The starting design was a 63-residue minibinder whose two helices lay against a replication protein A 70 kDa DNA-binding subunit-like protein from Schistocerca, possibly a single domain of it.

Target sequence: MSTFPAAEYTPPQPKLKICPVAKLSPYREVWVIKARVENKTIQLISNQKGEWRLFSVKLVDESGEIKATAFNQVCDKFYGLITEGREYFISQCKLKPENKRYSEVNHDYQMTFTNQTIVIPVTSPGETFT

Starting design: QKSFQEEFVELLAEYQEVMQELAEEAKKNKGKKKKSKKYKYYMKKKRQIFRKIQNLKYAYYYQ

The two are predicted to dock like this:
């Protein structure tokens, strides 16, 4: 029987580190943002190569904003999970240079959702669904 | 009595730590063909945590 109290030995718990949106870049390999979703739009594009669907959002925190887009199957995966006006933890999007010609956001980069992207709702303290 | 938020944050913090370990291990093995035992361990752990996150999301949305 072990006599060591569990309270004296508490394994280290990792603490979540939030990256400011303004500091996102392709050179930062591991990051998590906490951001509100604004300007959610969806488009269906048809051309001779087929049909494409995409949604885009603006992700906003205290530091800035960044455009994020999801295409085709990834669009289908995340469209219903992301609600305008709500806040999420987001990780593992792919970053690339922003297209300055049509940009409405002040950020050097934009993001694309991928199959590896994690989207977790920031929930209210009283939110339970037992 | 843990809230959904507390559980999400704990899992995401674990996932972030594992991703950092994988990034560091990948740097050590740059140019090598074989993945180290440490890399394989963290890859397995990453998959396990991702599955837990997905299960928690399911419980949140459908419970």
């Amino acid at each position: 029987m072990s006599t060591f109290p569990a309270a004296e030995y508490t394994p280290p718990q990792p603490k979540l580190k939030i990256c400011p949106v303004a500091k996102l870049s392709p050179y930062r390999e591991v990051w998590v943002i906490k951001a509100r979703v604004e300007n959610k739009t969806i488009q269906l594009i048809s051309n001779q190569k087929g049909e494409w669907r995409l949604f885009s959002v603006k992700l906003v925190d205290e530091s800035g904003e960044i455009k994020a887009t999801a295409f085709n199957q990834v669009c289908d995966k995340f469209y219903g999970l992301i609600t305008e006006g709500r806040e999420y933890f987001i990780s593992q999007c792919k970053l690339k240079p922003e297209n300055k010609r049509y940009s409405e956001v002040n950020h050097d980069y934009q993001m694309t959702f991928t199959n590896q992207t994690i989207v977790i709702p920031v929930t209210s303290p009283g939110e339970t669904f037992t | 009595q843990k809230s959904f938020q507390e559980e999400f944050v704990e899992l995401l913090a674990e996932y972030q730590e594992v991703m950092q370990e994988l990034a560091e291990e990948a740097k050590k093995n740059k140019g090598k063909k074989k993945k180290s035992k440490k890399y394989k361990y963290y890859m397995k752990k990453k998959r396990q945590i991702f599955r837990k996150i997905q299960n928690l999301k399911y419980a949140y949305y459908y419970q």

All structures and effects on binding described here came from computation, not experiment.

On binder helix 1, F8, V9 and L12 covered a hydrophobic patch formed by target L16, V32, F89, I120 and P121, while A13 sat against the target loop from P14 to L16. On helix 2, F50 met target I118, K57 hydrogen-bonded to the backbone of target V119, and Y60 rested on target P121, T123 and F129. Each step mutated the best design so far, called the parent.

## Step 1

F4->L + F8->V + K27->R was assessed, and the binder was predicted to fall far short of the parent. V8 kept target I120 but no longer reached P121, and binder Q5 and I53 also lost contacts. R27 gained a salt bridge with target E29. Shrinking position 8 was a plausible cause, though the mutations were not separated.

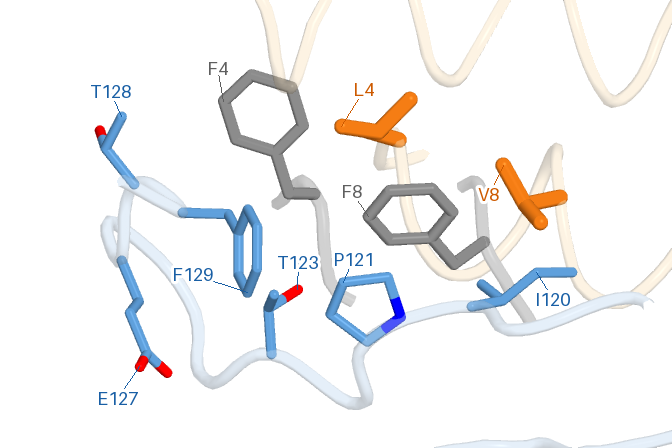
F8->V and F4->L near target I120, P121 and F129, with old side chains gray, new ones orange and target residues blue. In every panel, a dashed line is a polar contact in that particular model; the discussion ignores those that don't recur across predictions.

## Step 2

For predicted binding, L12->W was highly detrimental. L12 had nestled among target L16, V32, F89 and I120, whereas the mutant could not be placed reliably. The indole was probably too large for this site.

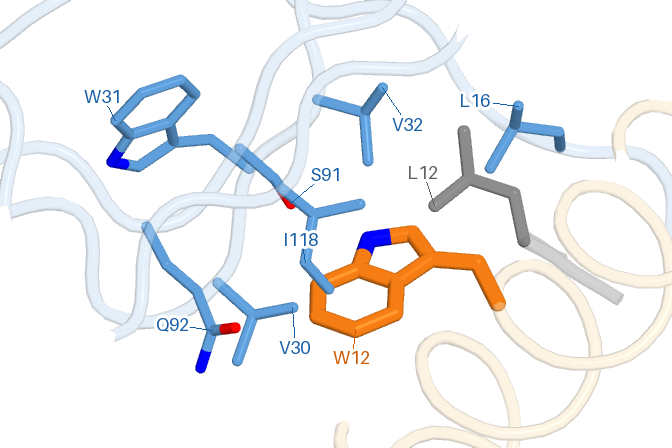
L12->W with target L16, V32 and I118.

## Step 3

V9->L + A13->E + Y60->K made modelled binding much weaker. In the parent, V9 touched target L16 and F89, A13 the target's P14 loop, and Y60 the surface around target P121. The mutant had no dependable pose, so the loss could not be traced to one mutation.

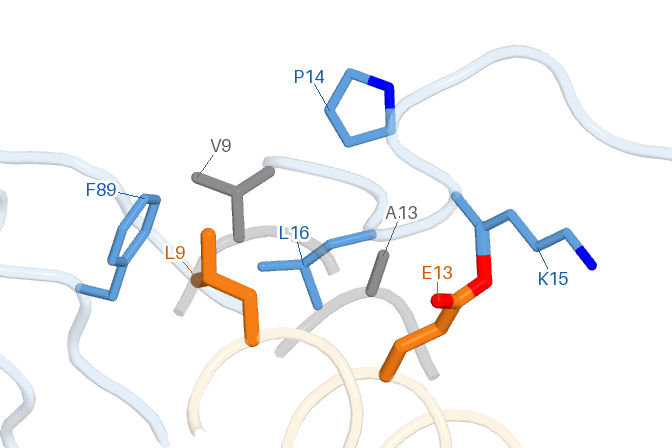
A13->E and V9->L with target P14, K15, L16 and F89.

## Step 4

With F50->L, the binder was computed to underperform the parent by a wide margin. F50 had leaned on target I118, while leucine only grazed target Q92. The binder shifted, parting its F8 from target P121 and its L12 from target L16, which suggested that the ring helped seat the helices.

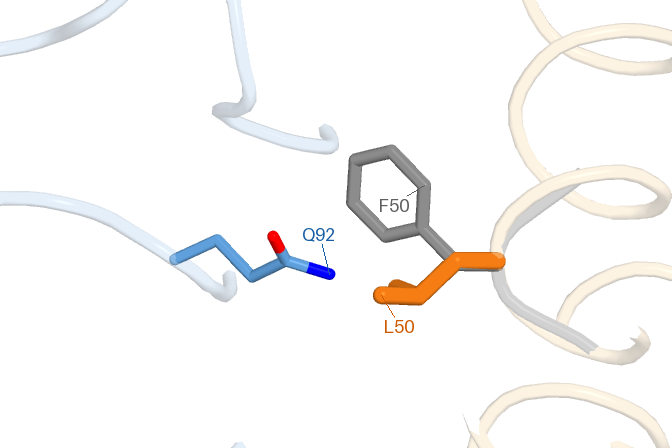
F50->L near target Q92, with the old binder laid onto the new pose.

## Step 5

Y60->L was strongly unfavorable for predicted binding. Leucine kept none of the tyrosine's packing against target P121, T123 and F129, and binder F8 also lost target P121. A shorter, branched side chain apparently could not span this surface.

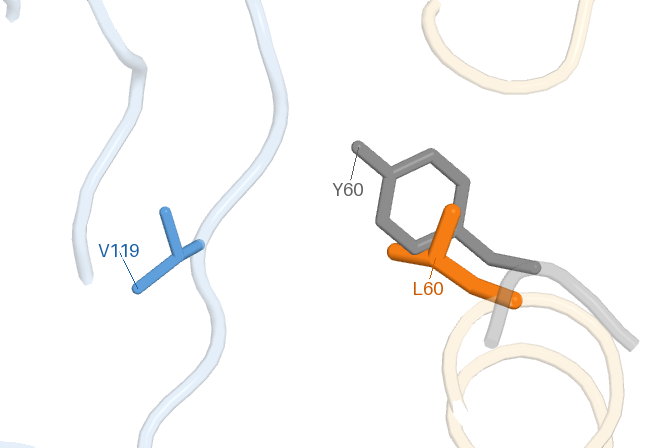
Y60->L near target V119, with the old binder laid onto the new pose.

## Step 6

F4->A made computed binding far weaker. Neither residue held a steady target contact, so direct interactions did not explain the drop. Binder F8 and Y60 both lost target P121, hinting that bulk at position 4 supported them.

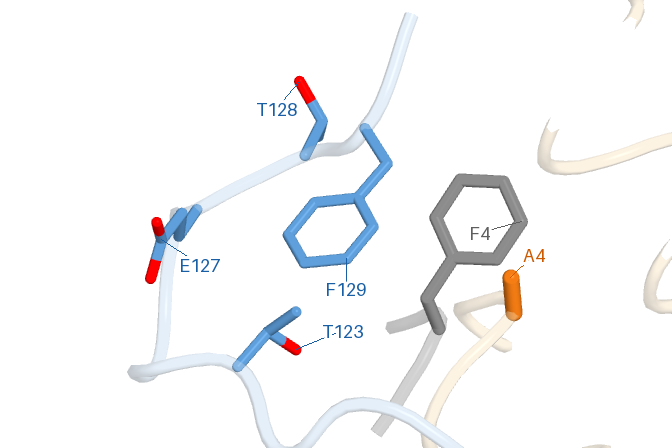
F4->A with target T123, E127 and F129.

## Step 7

F8->M + Y15->H + A59->I was assessed, and the predicted performance was far below the parent's. M8 traded target P121 for I118, H15 left target Q92 and I118 for V30, and I59 made no lasting contact. In the shifted pose, binder L12 lost target L16 and V32, and binder K57 approached the like-charged target K77. No single mutation could be blamed.

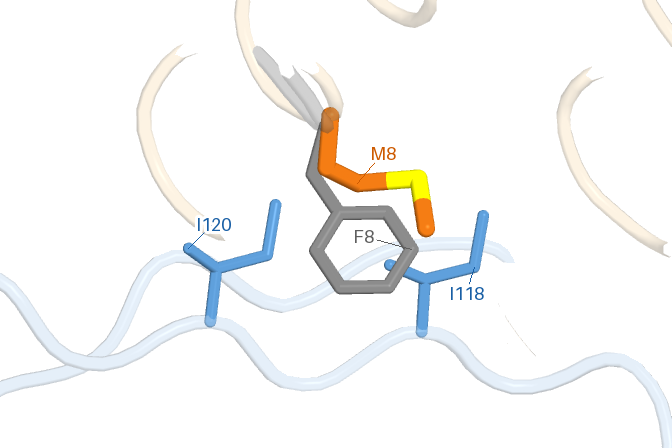
F8->M with target I118 and I120, the old binder laid onto the new pose.

## Step 8

For modelled binding, A13->G was detrimental. Alanine had fitted against target P14, K15 and L16, but glycine only brushed L16. Removing the methyl group likely cost both packing and helix stability.

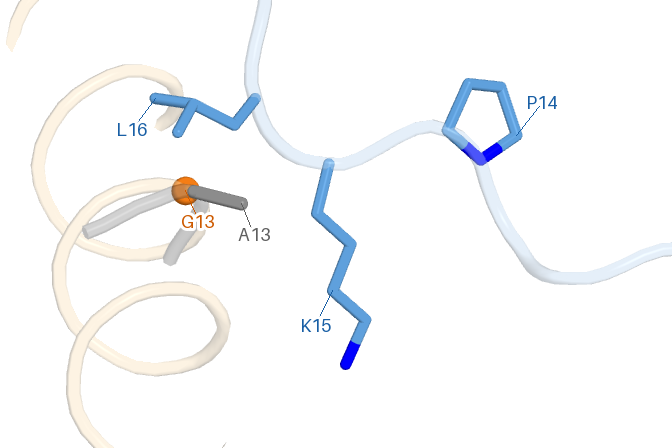
A13->G beside target P14, K15 and L16.

## Step 9

K57->L made predicted binding stronger. The hydrogen bond to the backbone of target V119 gave way to packing against target I120, although binder Q5 lost target V122. A nonpolar side chain seemed to suit this hydrophobic strand better than a charged one. The mutant became the parent.

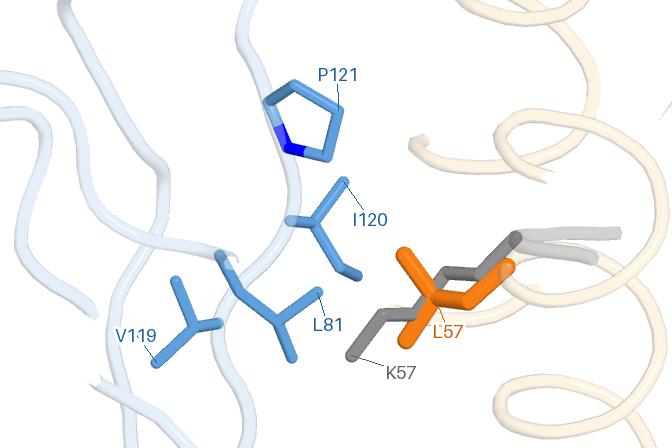
K57->L with target L81, V119, I120 and P121.

## Step 10

With K45->R, the binder was expected to perform like the parent. The charge was conserved and neither side chain engaged the target steadily. K45 was kept.

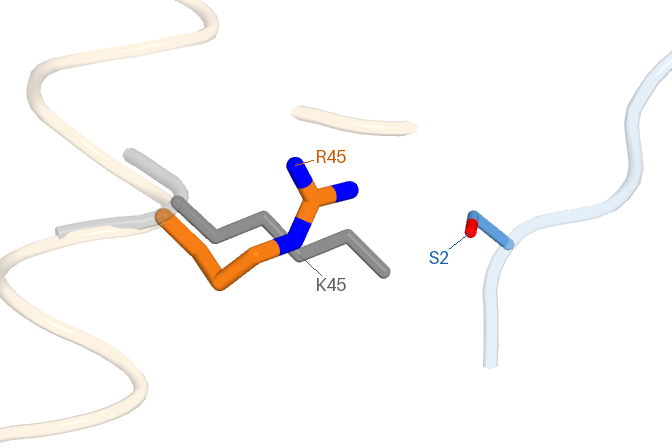
K45->R with target S2.

## Step 11

For computed binding, A13->E + A23->W + Y60->I was detrimental. E13 added hydrogen bonds to the backbone of target K15 and L16, and W23 settled against target E29. I60 touched target F129 but gave up the tyrosine's packing against P121 and T123 and its hydrogen bond, in this parent, to E127. Binder F8 and L57 also lost contacts. Given step 5, removing Y60 was the likeliest cause.

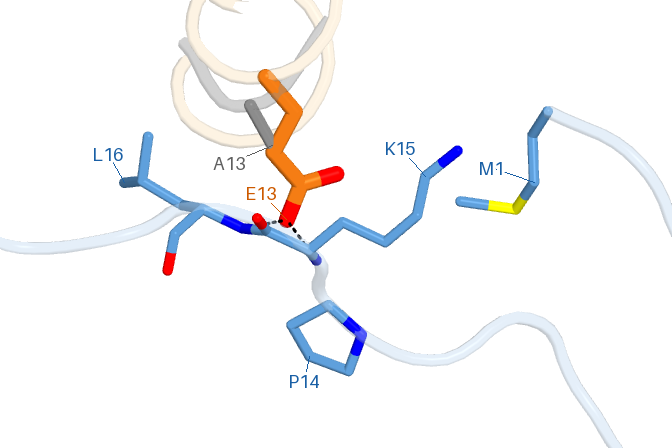
A13->E beside target P14, K15 and L16.

## Step 12

Y15->H + E17->Y + A23->V strengthened modelled binding. H15 retained target Q92 and I118, Y17 reached target P11 as well as P14, and V23 firmed up a marginal contact with target E29. Binder M19 gained target Q92, and binder K27 formed a salt bridge with target E29. Broader coverage of the target loops may have helped, but no mutation was isolated. All three were carried forward.

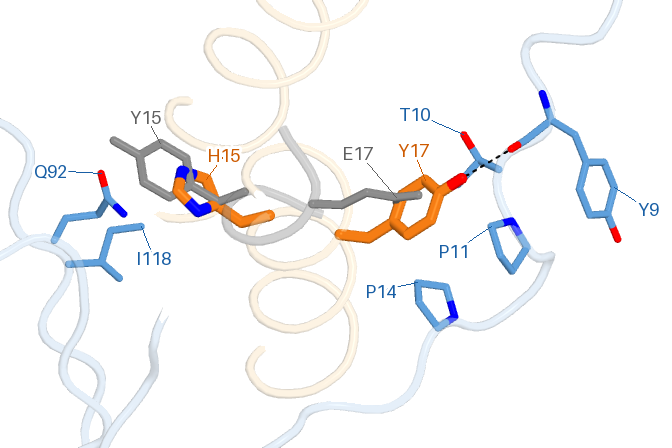
Y15->H and E17->Y with target P11, P14, Q92 and I118.

## Step 13

F8->D was assessed, and the binder was predicted to underperform the parent. D8 stayed on target I120 but lost P121, as did binder Y60, and binder M19 lost target Q92. A short carboxylate was presumably a poor match for this nonpolar surface.

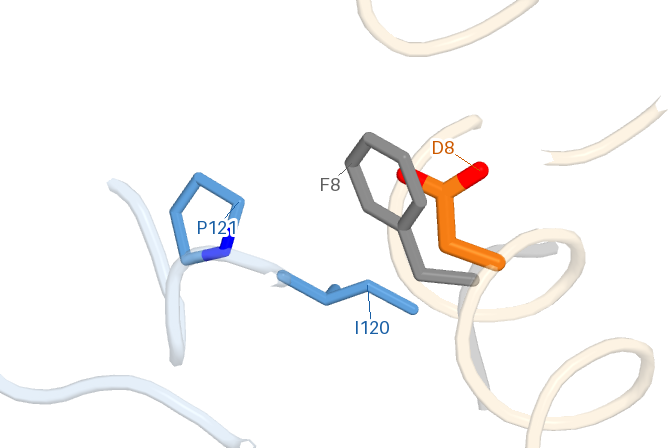
F8->D with target I120 and P121.

## Step 14

For predicted binding, F4->I + E7->Q + Q20->E was about neutral. F4 rested on target F129 in this parent, whereas I4 only skimmed target T123, and position 7 stayed off the interface. E20 paired with target K17, but binder K27 lost its salt bridge with target E29. The parent was retained.

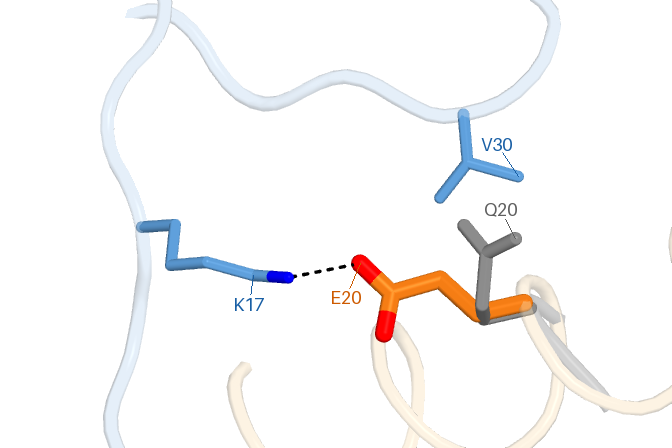
Q20->E with target K17 and V30.

## Step 15

K27->R left computed binding essentially unchanged. Both residues formed the salt bridge with target E29, so either positive side chain appeared to serve. K27 stayed.

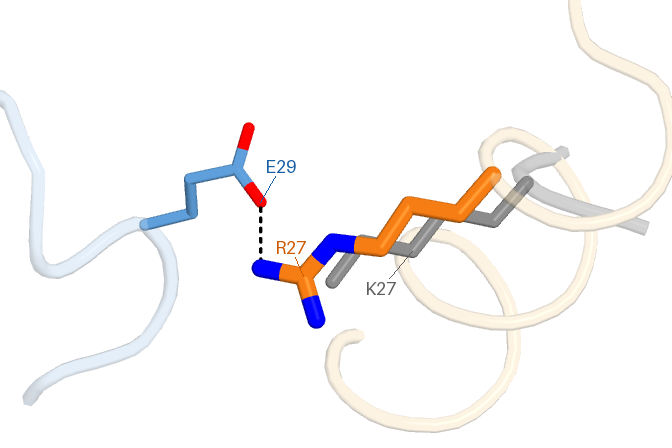
K27->R with target E29.

## Step 16

With Q20->E alone, the binder was predicted to perform much like the parent. Q20 had scarcely reached target V30, while E20 packed against it and formed a salt bridge with target K17. Binder Y17 gained target P12, but binder K27 again lost target E29. Gains and losses may have cancelled, and Q20 was kept.

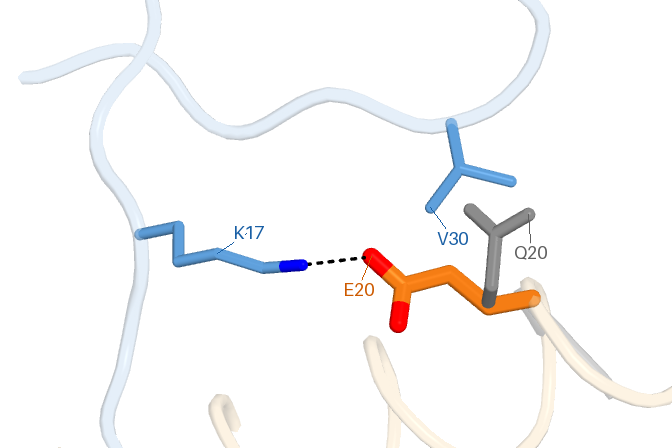
Q20->E beside target K17 and V30.

## Step 17

For modelled binding, Y17->F was roughly neutral. Both rings lay against target P11 and P14, implying that the hydroxyl contributed little. Y17 was retained.

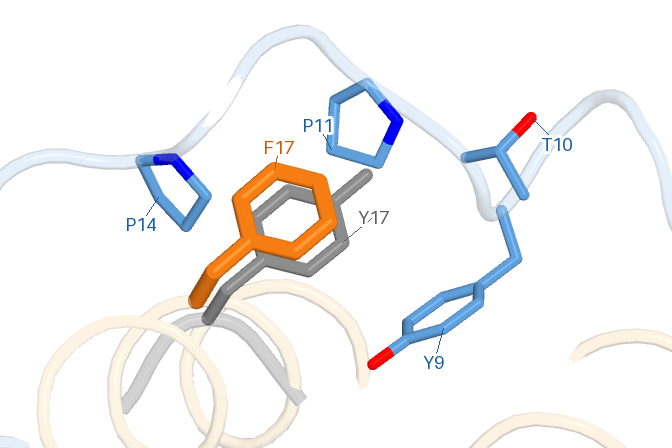
Y17->F with target Y9, T10, P11 and P14.

## The best design and what the predictions favor

The best design came from step 12 and carried Y15->H + E17->Y + A23->V + K57->L. It was predicted to bind far better than the start, with a confidently modelled interface, although L57 showed no steady target contact in that model.

Final sequence: QKSFQEEFVELLAEHQYVMQELVEEAKKNKGKKKKSKKYKYYMKKKRQIFRKIQNLLYAYYYQ

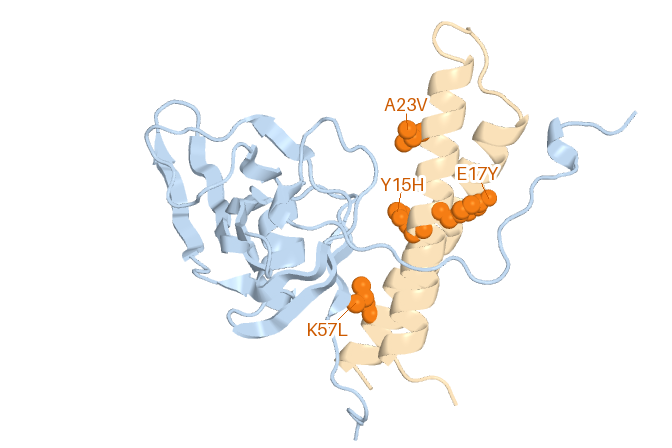
The final complex, with the target pale blue, the binder pale orange and side chains that differ from the start as orange spheres.

The predictions favored a nonpolar binder face over the target's L16, I118, I120 and P121 patch, with leucine at position 12 and aromatic rings at 8, 50 and 60. They also favored alanine over glycine at binder position 13, leucine over lysine at 57, and some bulk at 4, where isoleucine was tolerated alongside other mutations.

Farther along helix 1, binder H15, Y17 and V23 were favored as a set, with phenylalanine serving about equally at 17 against the target prolines. Adding or swapping charged residues at binder positions 20 and 27 brought no net predicted gain. The changes to avoid were tryptophan at 12, aspartate at 8, alanine at 4, glycine at 13, and smaller aliphatic side chains in place of F50 or Y60.